Designing a minibinder against a Marseillevirus DUF1566 protein

The target was the DUF1566 domain-containing protein of Marseillevirus LCMAC101.

Target sequence: MMEFVWILIRGNDDKYESEEGFIDAYSSKVRAKKGAQEFMNGYSSIDNNWWEMTKNKDEITWHWFYDIKGKRDSGRYVQIRKCKVK

Starting binder sequence: NKLDKAKLKAVIVISPSEYDNAVEKLGQHFTQTAESGLKLTFRSEEETVKVIIEPDAEEPRVDIFIYVVPGVDALDIQFAVYDYLKAKANQ

Here is the predicted structure of the unmutated complex.
Amino acid sequence: MMEFVWILIRGNDDKYESEEGFIDAYSSKVRAKKGAQEFMNGYSSIDNNWWEMTKNKDEITWHWFYDIKGKRDSGRYVQIRKCKVK
Amino acid sequence: NKLDKAKLKAVIVISPSEYDNAVEKLGQHFTQTAESGLKLTFRSEEETVKVIIEPDAEEPRVDIFIYVVPGVDALDIQFAVYDYLKAKANQ
């Protein structure tokens, strides 16, 4: 029995409206990263956009950026987070 | 030159203390093609991926920019590069 799972989350951390939603749960970090990749590759995008990856303890976050007259943070993110199963 | 068509699609952010290790790991997996101060440029053997590592001018962060030609999944490259770096620290 696994004591931890990895959850896939998406959200927006825009100053005016923040939100976060659960997508799925995975038995391993590798599977969660693949799930995040599939979600991010399904995103509708504009030209000159990229995913900026940052890592903290027990989580990986991808923020979606684009360049229209300079780098801009869309506020949109995808995250996998390690969670203890009680 | 295939890389003329490459576009920025992924970035990895690391701390400045991880710069030297990141350069070492990138050199183990890519070919360095340019250097200007602390800005280093690498390419894959297939010339379908360009990687640039550069400290930010203002913030205490180092960026690893990943450019890919059309048809290459940049997140595959991002995950591979992230894994190359893990031997020193989790990012």

All structures and binding effects described here were predicted by computer, and none was measured.

Trial 1 made the binder mutation L75I, and the predicted effect was neutral. In the binder's second helix, L75 lay against Q37 and M40 of a target helix. Isoleucine kept these contacts and also reached the target's W51, so either nonpolar isomer seemed to fit. The starting design remained the reference, meaning the best design so far, on which each trial was built and against which it was judged.

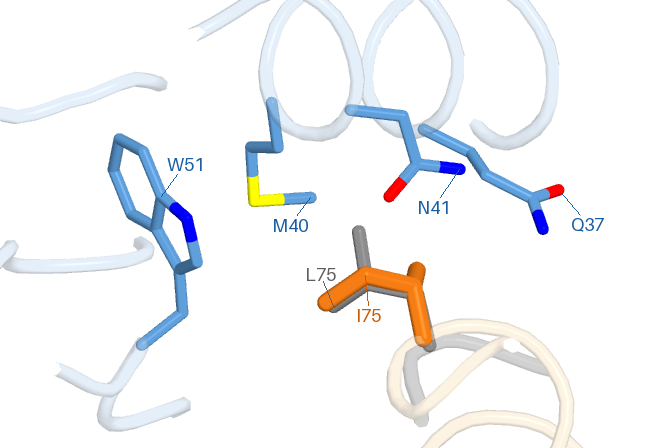
L75I near target Q37, M40, N41 and W51, with the old side chain in gray, the new one in orange and target residues in blue. Dashes in these pictures mark polar contacts in a single prediction; only those that persist from model to model count as bonds in the text.

In trial 2, F79Q scored below the reference. The ring of F79, a turn further along the same helix, rested on target K33, Q37, M53 and W62, whereas glutamine touched only K33. Binder L75 picked up target N41, but binder D73 lost its hydrogen bond to target Q37. A flexible polar side chain was probably a poor cover for this largely nonpolar patch.

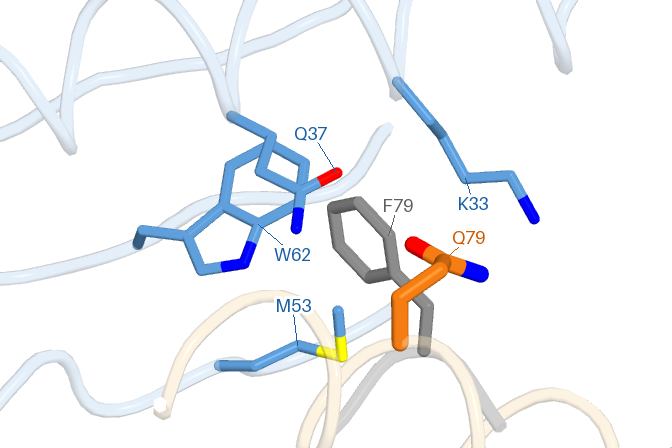
F79Q with target residues K33, Q37, M53 and W62.

Trial 3, V13Y, was computed to be strongly unfavorable. V13 belonged to the binder's first strand, which paired with a target strand. It made a backbone hydrogen bond to target M53 and contacted E52 and T54. Tyrosine hydrogen-bonded to E52 but lost the M53 and T54 contacts, and binder R61 lost its salt bridge to E52. A new contact between binder K7 and target D47 did not compensate. The ring was likely too bulky to let the strands pair closely.

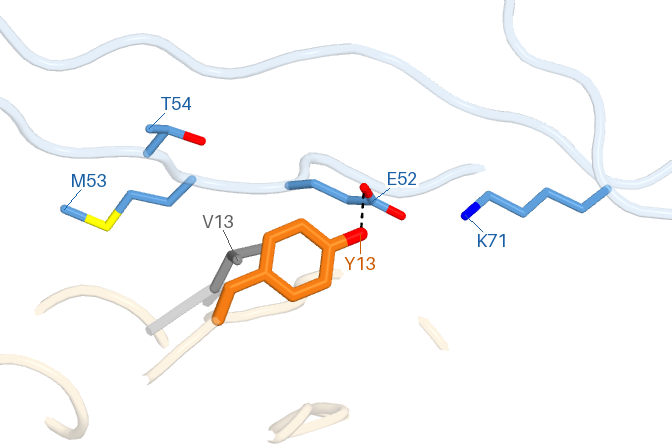
V13Y with target residues E52, M53, T54 and K71.

Q78A, in trial 4, scored far below the reference. From the second helix, Q78 had hydrogen-bonded to the backbone of target W51 and to W62 while lying against M53. With alanine, the binder could no longer be placed on the target with confidence. This suggested that the glutamine amide, which can both donate and accept hydrogen bonds, anchored the helix beside the target strand.

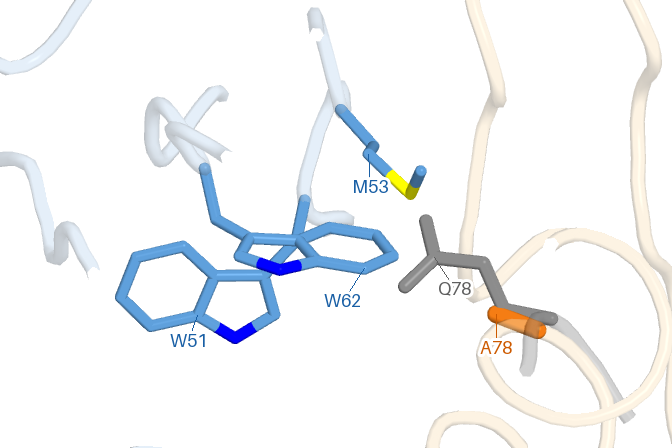
Q78A with target residues W51, M53 and W62.

Trial 5 tested V11L, which was predicted to be very harmful. In the first strand, V11 made backbone hydrogen bonds to target W51 and M53, with its side chain against W50 and E52. Leucine kept all of these, so the contacts did not explain the drop.

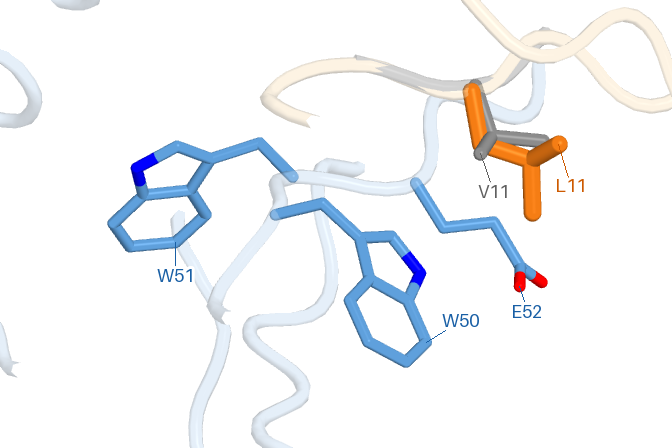
V11L with target residues W50, W51 and E52.

Trial 6 combined V11L/T33V/E46D/K86D, and the predicted effect was positive. L11 kept the strand pairing and its contact with target E52, though not W50. Binder positions 33, in the second strand, and 46, in a loop, had no lasting contact with the target before or after. In the second helix, K86 had had none either, and D86 only grazed target K29. Elsewhere, binder E18 gained a salt bridge to target K55, F79 reached M40, and Y82 hydrogen-bonded to K29, while binder K9 lost its backbone bond to target W51 and D73 its bond to Q37.

Replacing a positive charge with a negative one near target lysines may have helped, but no single mutation could be credited. V11L, so costly alone, was acceptable in this company. All four mutations were carried into the new reference.

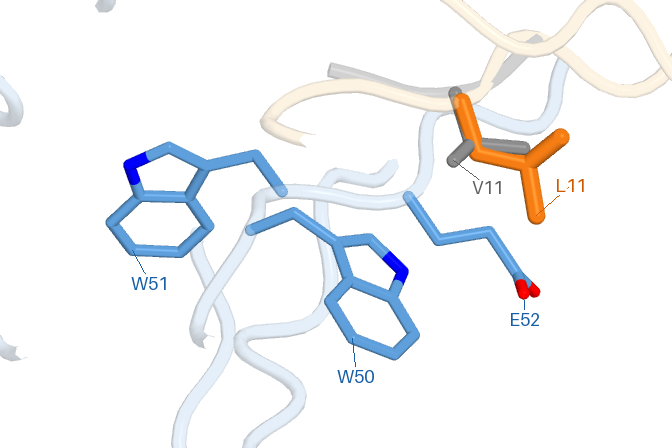
V11L with target residues W50, W51 and E52.

In trial 7, L8G/V13D/D73N/Q78Y scored far below the reference. No reliable placement of the binder emerged, so new contacts could not be read. The mutations removed the leucine that lay on target W50, put a charge in the pairing strand, altered a loop residue that only brushed target N41, and replaced the amide bonded to the target's W51 backbone. Positions 13 and 78 had each been sensitive alone, but the blame here could not be divided.

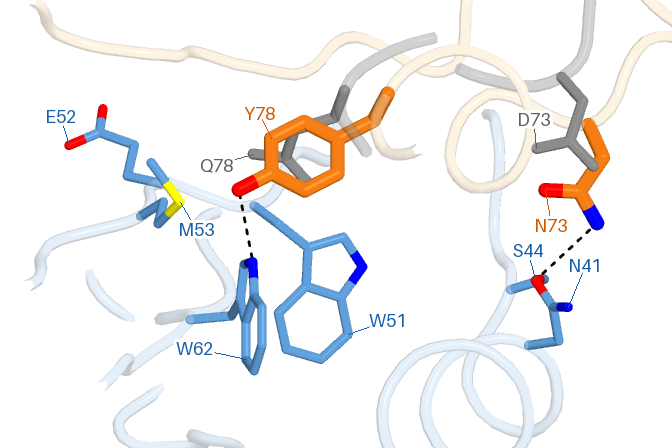
Q78Y and D73N with target residues N41, S44, W51, E52, M53 and W62.

Trial 8, Y82D, was computed to be favorable. In the second helix, Y82 had hydrogen-bonded to target K29 and lain against K33, M53, K55 and I60. The much smaller aspartate kept the M53 contact and formed salt bridges with K33 and K55. Binder D86 also bridged to K55, while binder E18 let go of it. Matching the charge of these lysines appeared to be worth more than covering them with a ring. Y82D was kept, and this design became the reference.

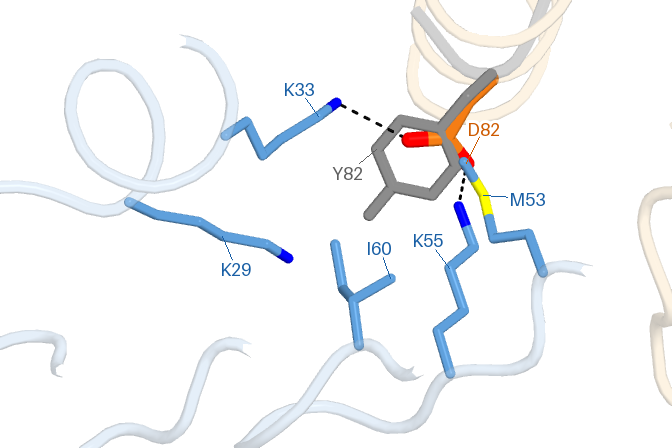
Y82D with target residues K29, K33, M53, K55 and I60.

For Q32L, in trial 9, the predicted effect was negligible. This position in the binder's second strand made no persistent contact with the target as either glutamine or leucine, which probably explained its indifference to polarity. The reference stayed as it was.

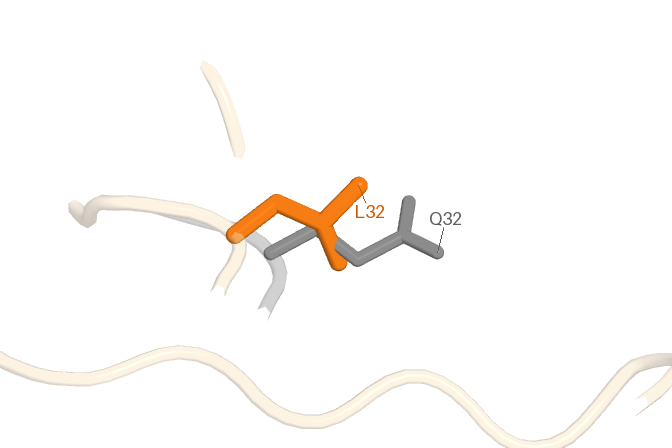
Q32L, with no target residue close enough to be drawn.

Trial 10 introduced K9L/F65I/Q78A/F79M and was predicted to be very harmful. In the reference, binder K9 hydrogen-bonded to target N49 and the backbone of I46, whereas leucine only skimmed N49, W50 and W51. Binder position 65, in the fifth strand, stayed out of contact. A78 lost the bond to the target's W51 backbone and scarcely reached M53. M79 kept target K33, Q37 and W62 and added a backbone hydrogen bond with K33, but lost M40. Binder L8 also left target W50, while D86 gained a salt bridge to K29. Given trial 4, Q78A was a likely contributor, though the others may have added to the loss.

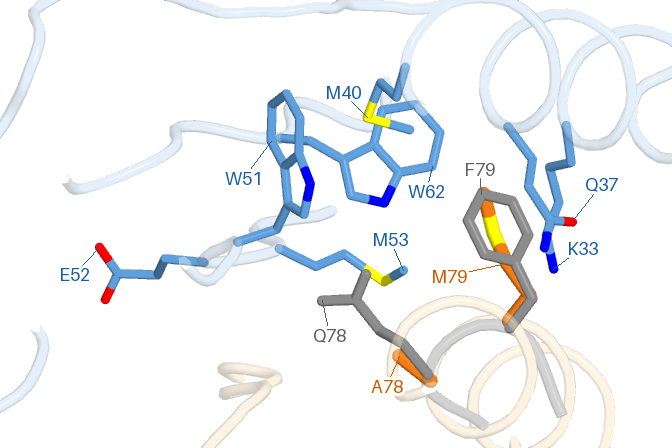
F79M and Q78A with target residues K33, Q37, M40, W51, E52, M53 and W62.

In trial 11, L11F scored far below the reference. Phenylalanine preserved the backbone bonds to target W51 and M53 and the contact with E52, and it added W50. However, the salt bridge from binder R61 to target E52 disappeared, as it had with V13Y. A ring on this strand may have crowded E52, although the fall with V11L alone had shown that this position could be sensitive without any change in contacts.

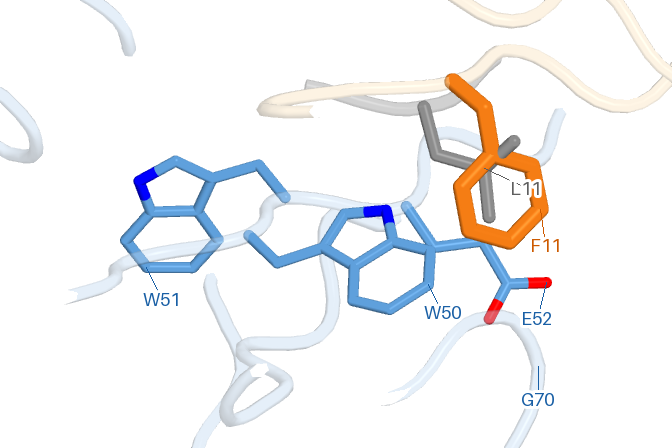
L11F with target residues W50, W51, E52 and G70.

Trial 12, K5N, was predicted to be harmless but no improvement. Neither lysine nor asparagine engaged the target from this loop near the binder's N-terminus, so the lost charge seemed to matter little. The mutation was not kept.

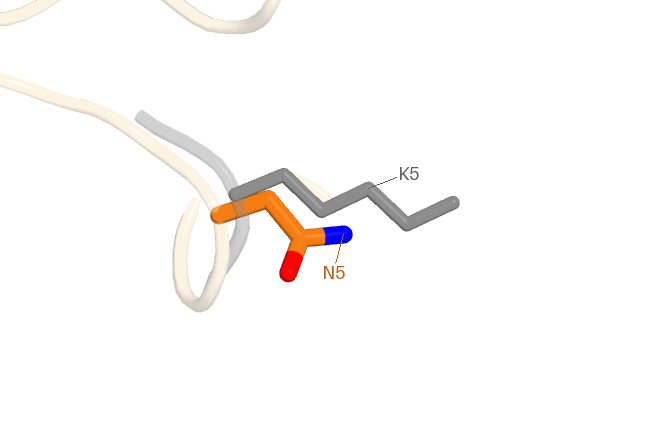
K5N, with no target residue close enough to be drawn.

With D86E in trial 13, the design scored about level with the reference. D86 had formed a salt bridge with target K55, and the longer glutamate reached both K55 and K29. The extra bridge brought no clear gain, perhaps because exposed ion pairs between flexible side chains contribute little individually. The reference kept aspartate.

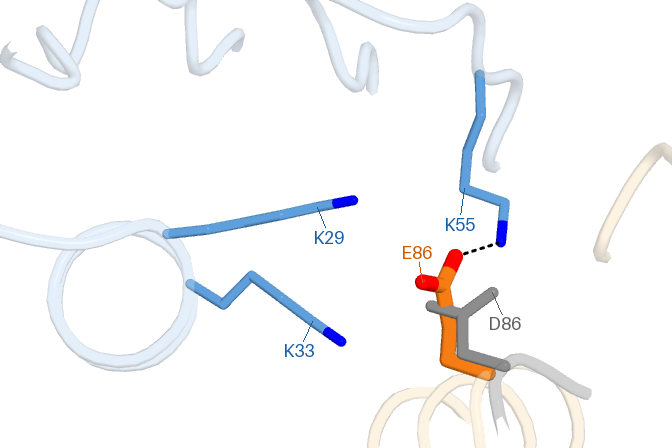
D86E with target residues K29, K33 and K55.

The predicted effect of trial 14, L8M/E45D/Q78M/F79E, was negative. M8 lay on target W50 as leucine had, and binder loop position 45 remained out of contact. M78 touched target M53 and W62 but had no amide to bond to the W51 backbone. E79 made only glancing contact with target K33 and Q37 and lost M40 and W62. The changes at 78 and 79 were the likeliest causes, although this trial did not separate them.

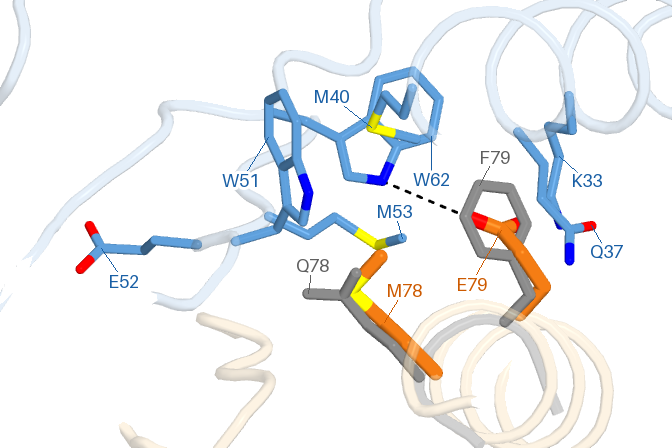
F79E and Q78M with target residues K33, Q37, M40, W51, E52, M53 and W62.

Trial 15, I12M, was computed to be neutral. Both side chains reached from the first strand to target M53. Around them, binder E18 regained its salt bridge to target K55, Q78 hydrogen-bonded to W62 and D82 lay against K33, while binder R61 and D86 lost their bridges to target E52 and K55. These shifts may have roughly cancelled, and isoleucine was retained.

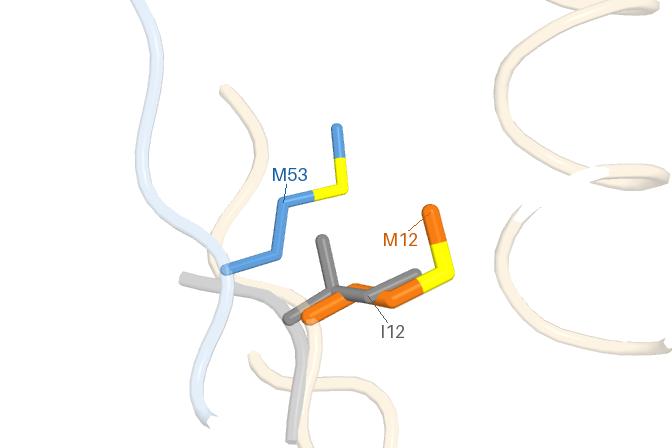
I12M with target residue M53.

D82F, in trial 16, scored below the reference. Phenylalanine lay against target K33, M53, K55 and I60, much as the original tyrosine had, but gave up the aspartate's salt bridges to K33 and K55. Binder E18 bridged to K55 again, and binder K9 lost its bond to the target's I46 backbone. Aspartate had now outscored both aromatic residues, supporting the inference that charge mattered more than bulk here.

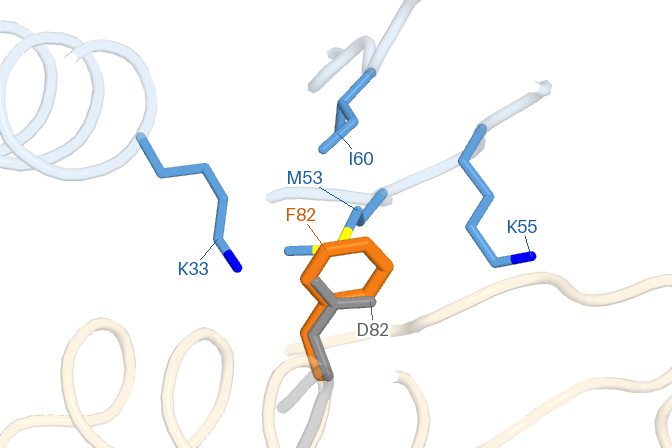
D82F with target residues K33, M53, K55 and I60.

Trial 17 made D76A, with essentially no predicted effect. In the second helix, D76 had hydrogen-bonded to target Q37, which alanine hardly reached. That bond appeared dispensable, in contrast to those of the nearby binder residue Q78. The reference was unchanged.

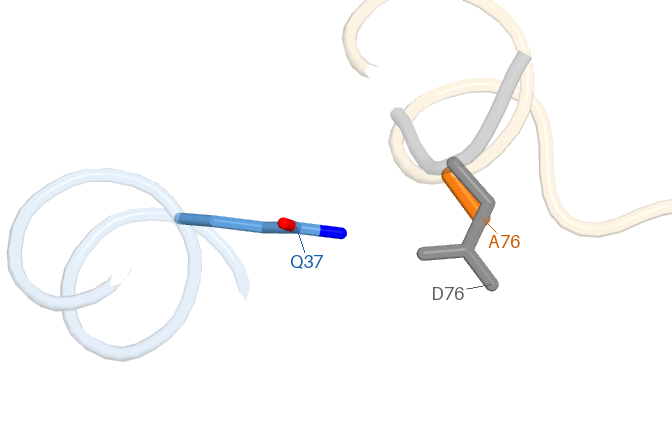
D76A with target residue Q37.

The best design overall was the one from trial 8, carrying V11L/T33V/E46D/Y82D/K86D. It scored above the starting design, and its interface was predicted with confidence.

Final binder sequence: NKLDKAKLKALIVISPSEYDNAVEKLGQHFTQVAESGLKLTFRSEDETVKVIIEPDAEEPRVDIFIYVVPGVDALDIQFAVDDYLDAKANQ

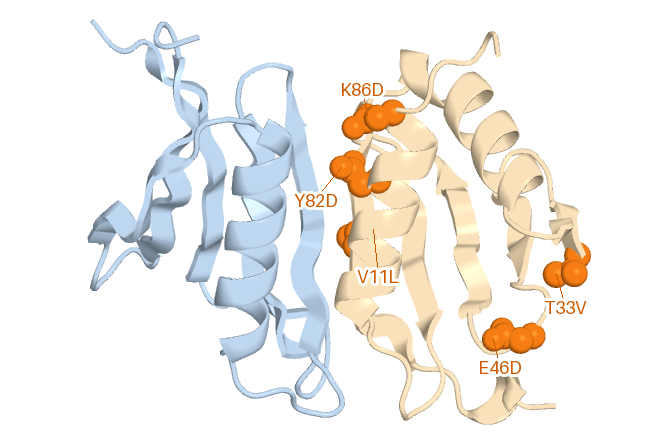
The whole final complex, with the target in pale blue, the binder in pale orange and side chains that differ from the start as orange spheres.

The predictions favored a binder that paired a strand with target W51 to M53 and laid a helix alongside. On that strand, they favored aliphatic side chains over rings at binder positions 11 and 13, with valine at 13 and with leucine at 11 only alongside the other mutations of trial 6. In the helix, they favored glutamine at 78, bonded to the target's W51 backbone, and phenylalanine at 79, covering target K33, Q37, M40 and W62. They also favored aspartate at 82, within an acidic patch with binder D83 and D86 that faced target K33 and K55.

Similar nonpolar residues were interchangeable at binder positions 12 and 75, either acid served at 86, and positions 5, 32 and 76 tolerated the changes tried. The changes to avoid, according to the predictions, were aromatic bulk at 11 or 13, loss of the amide at 78, a polar side chain at 79, and an uncharged ring in place of the acid at 82.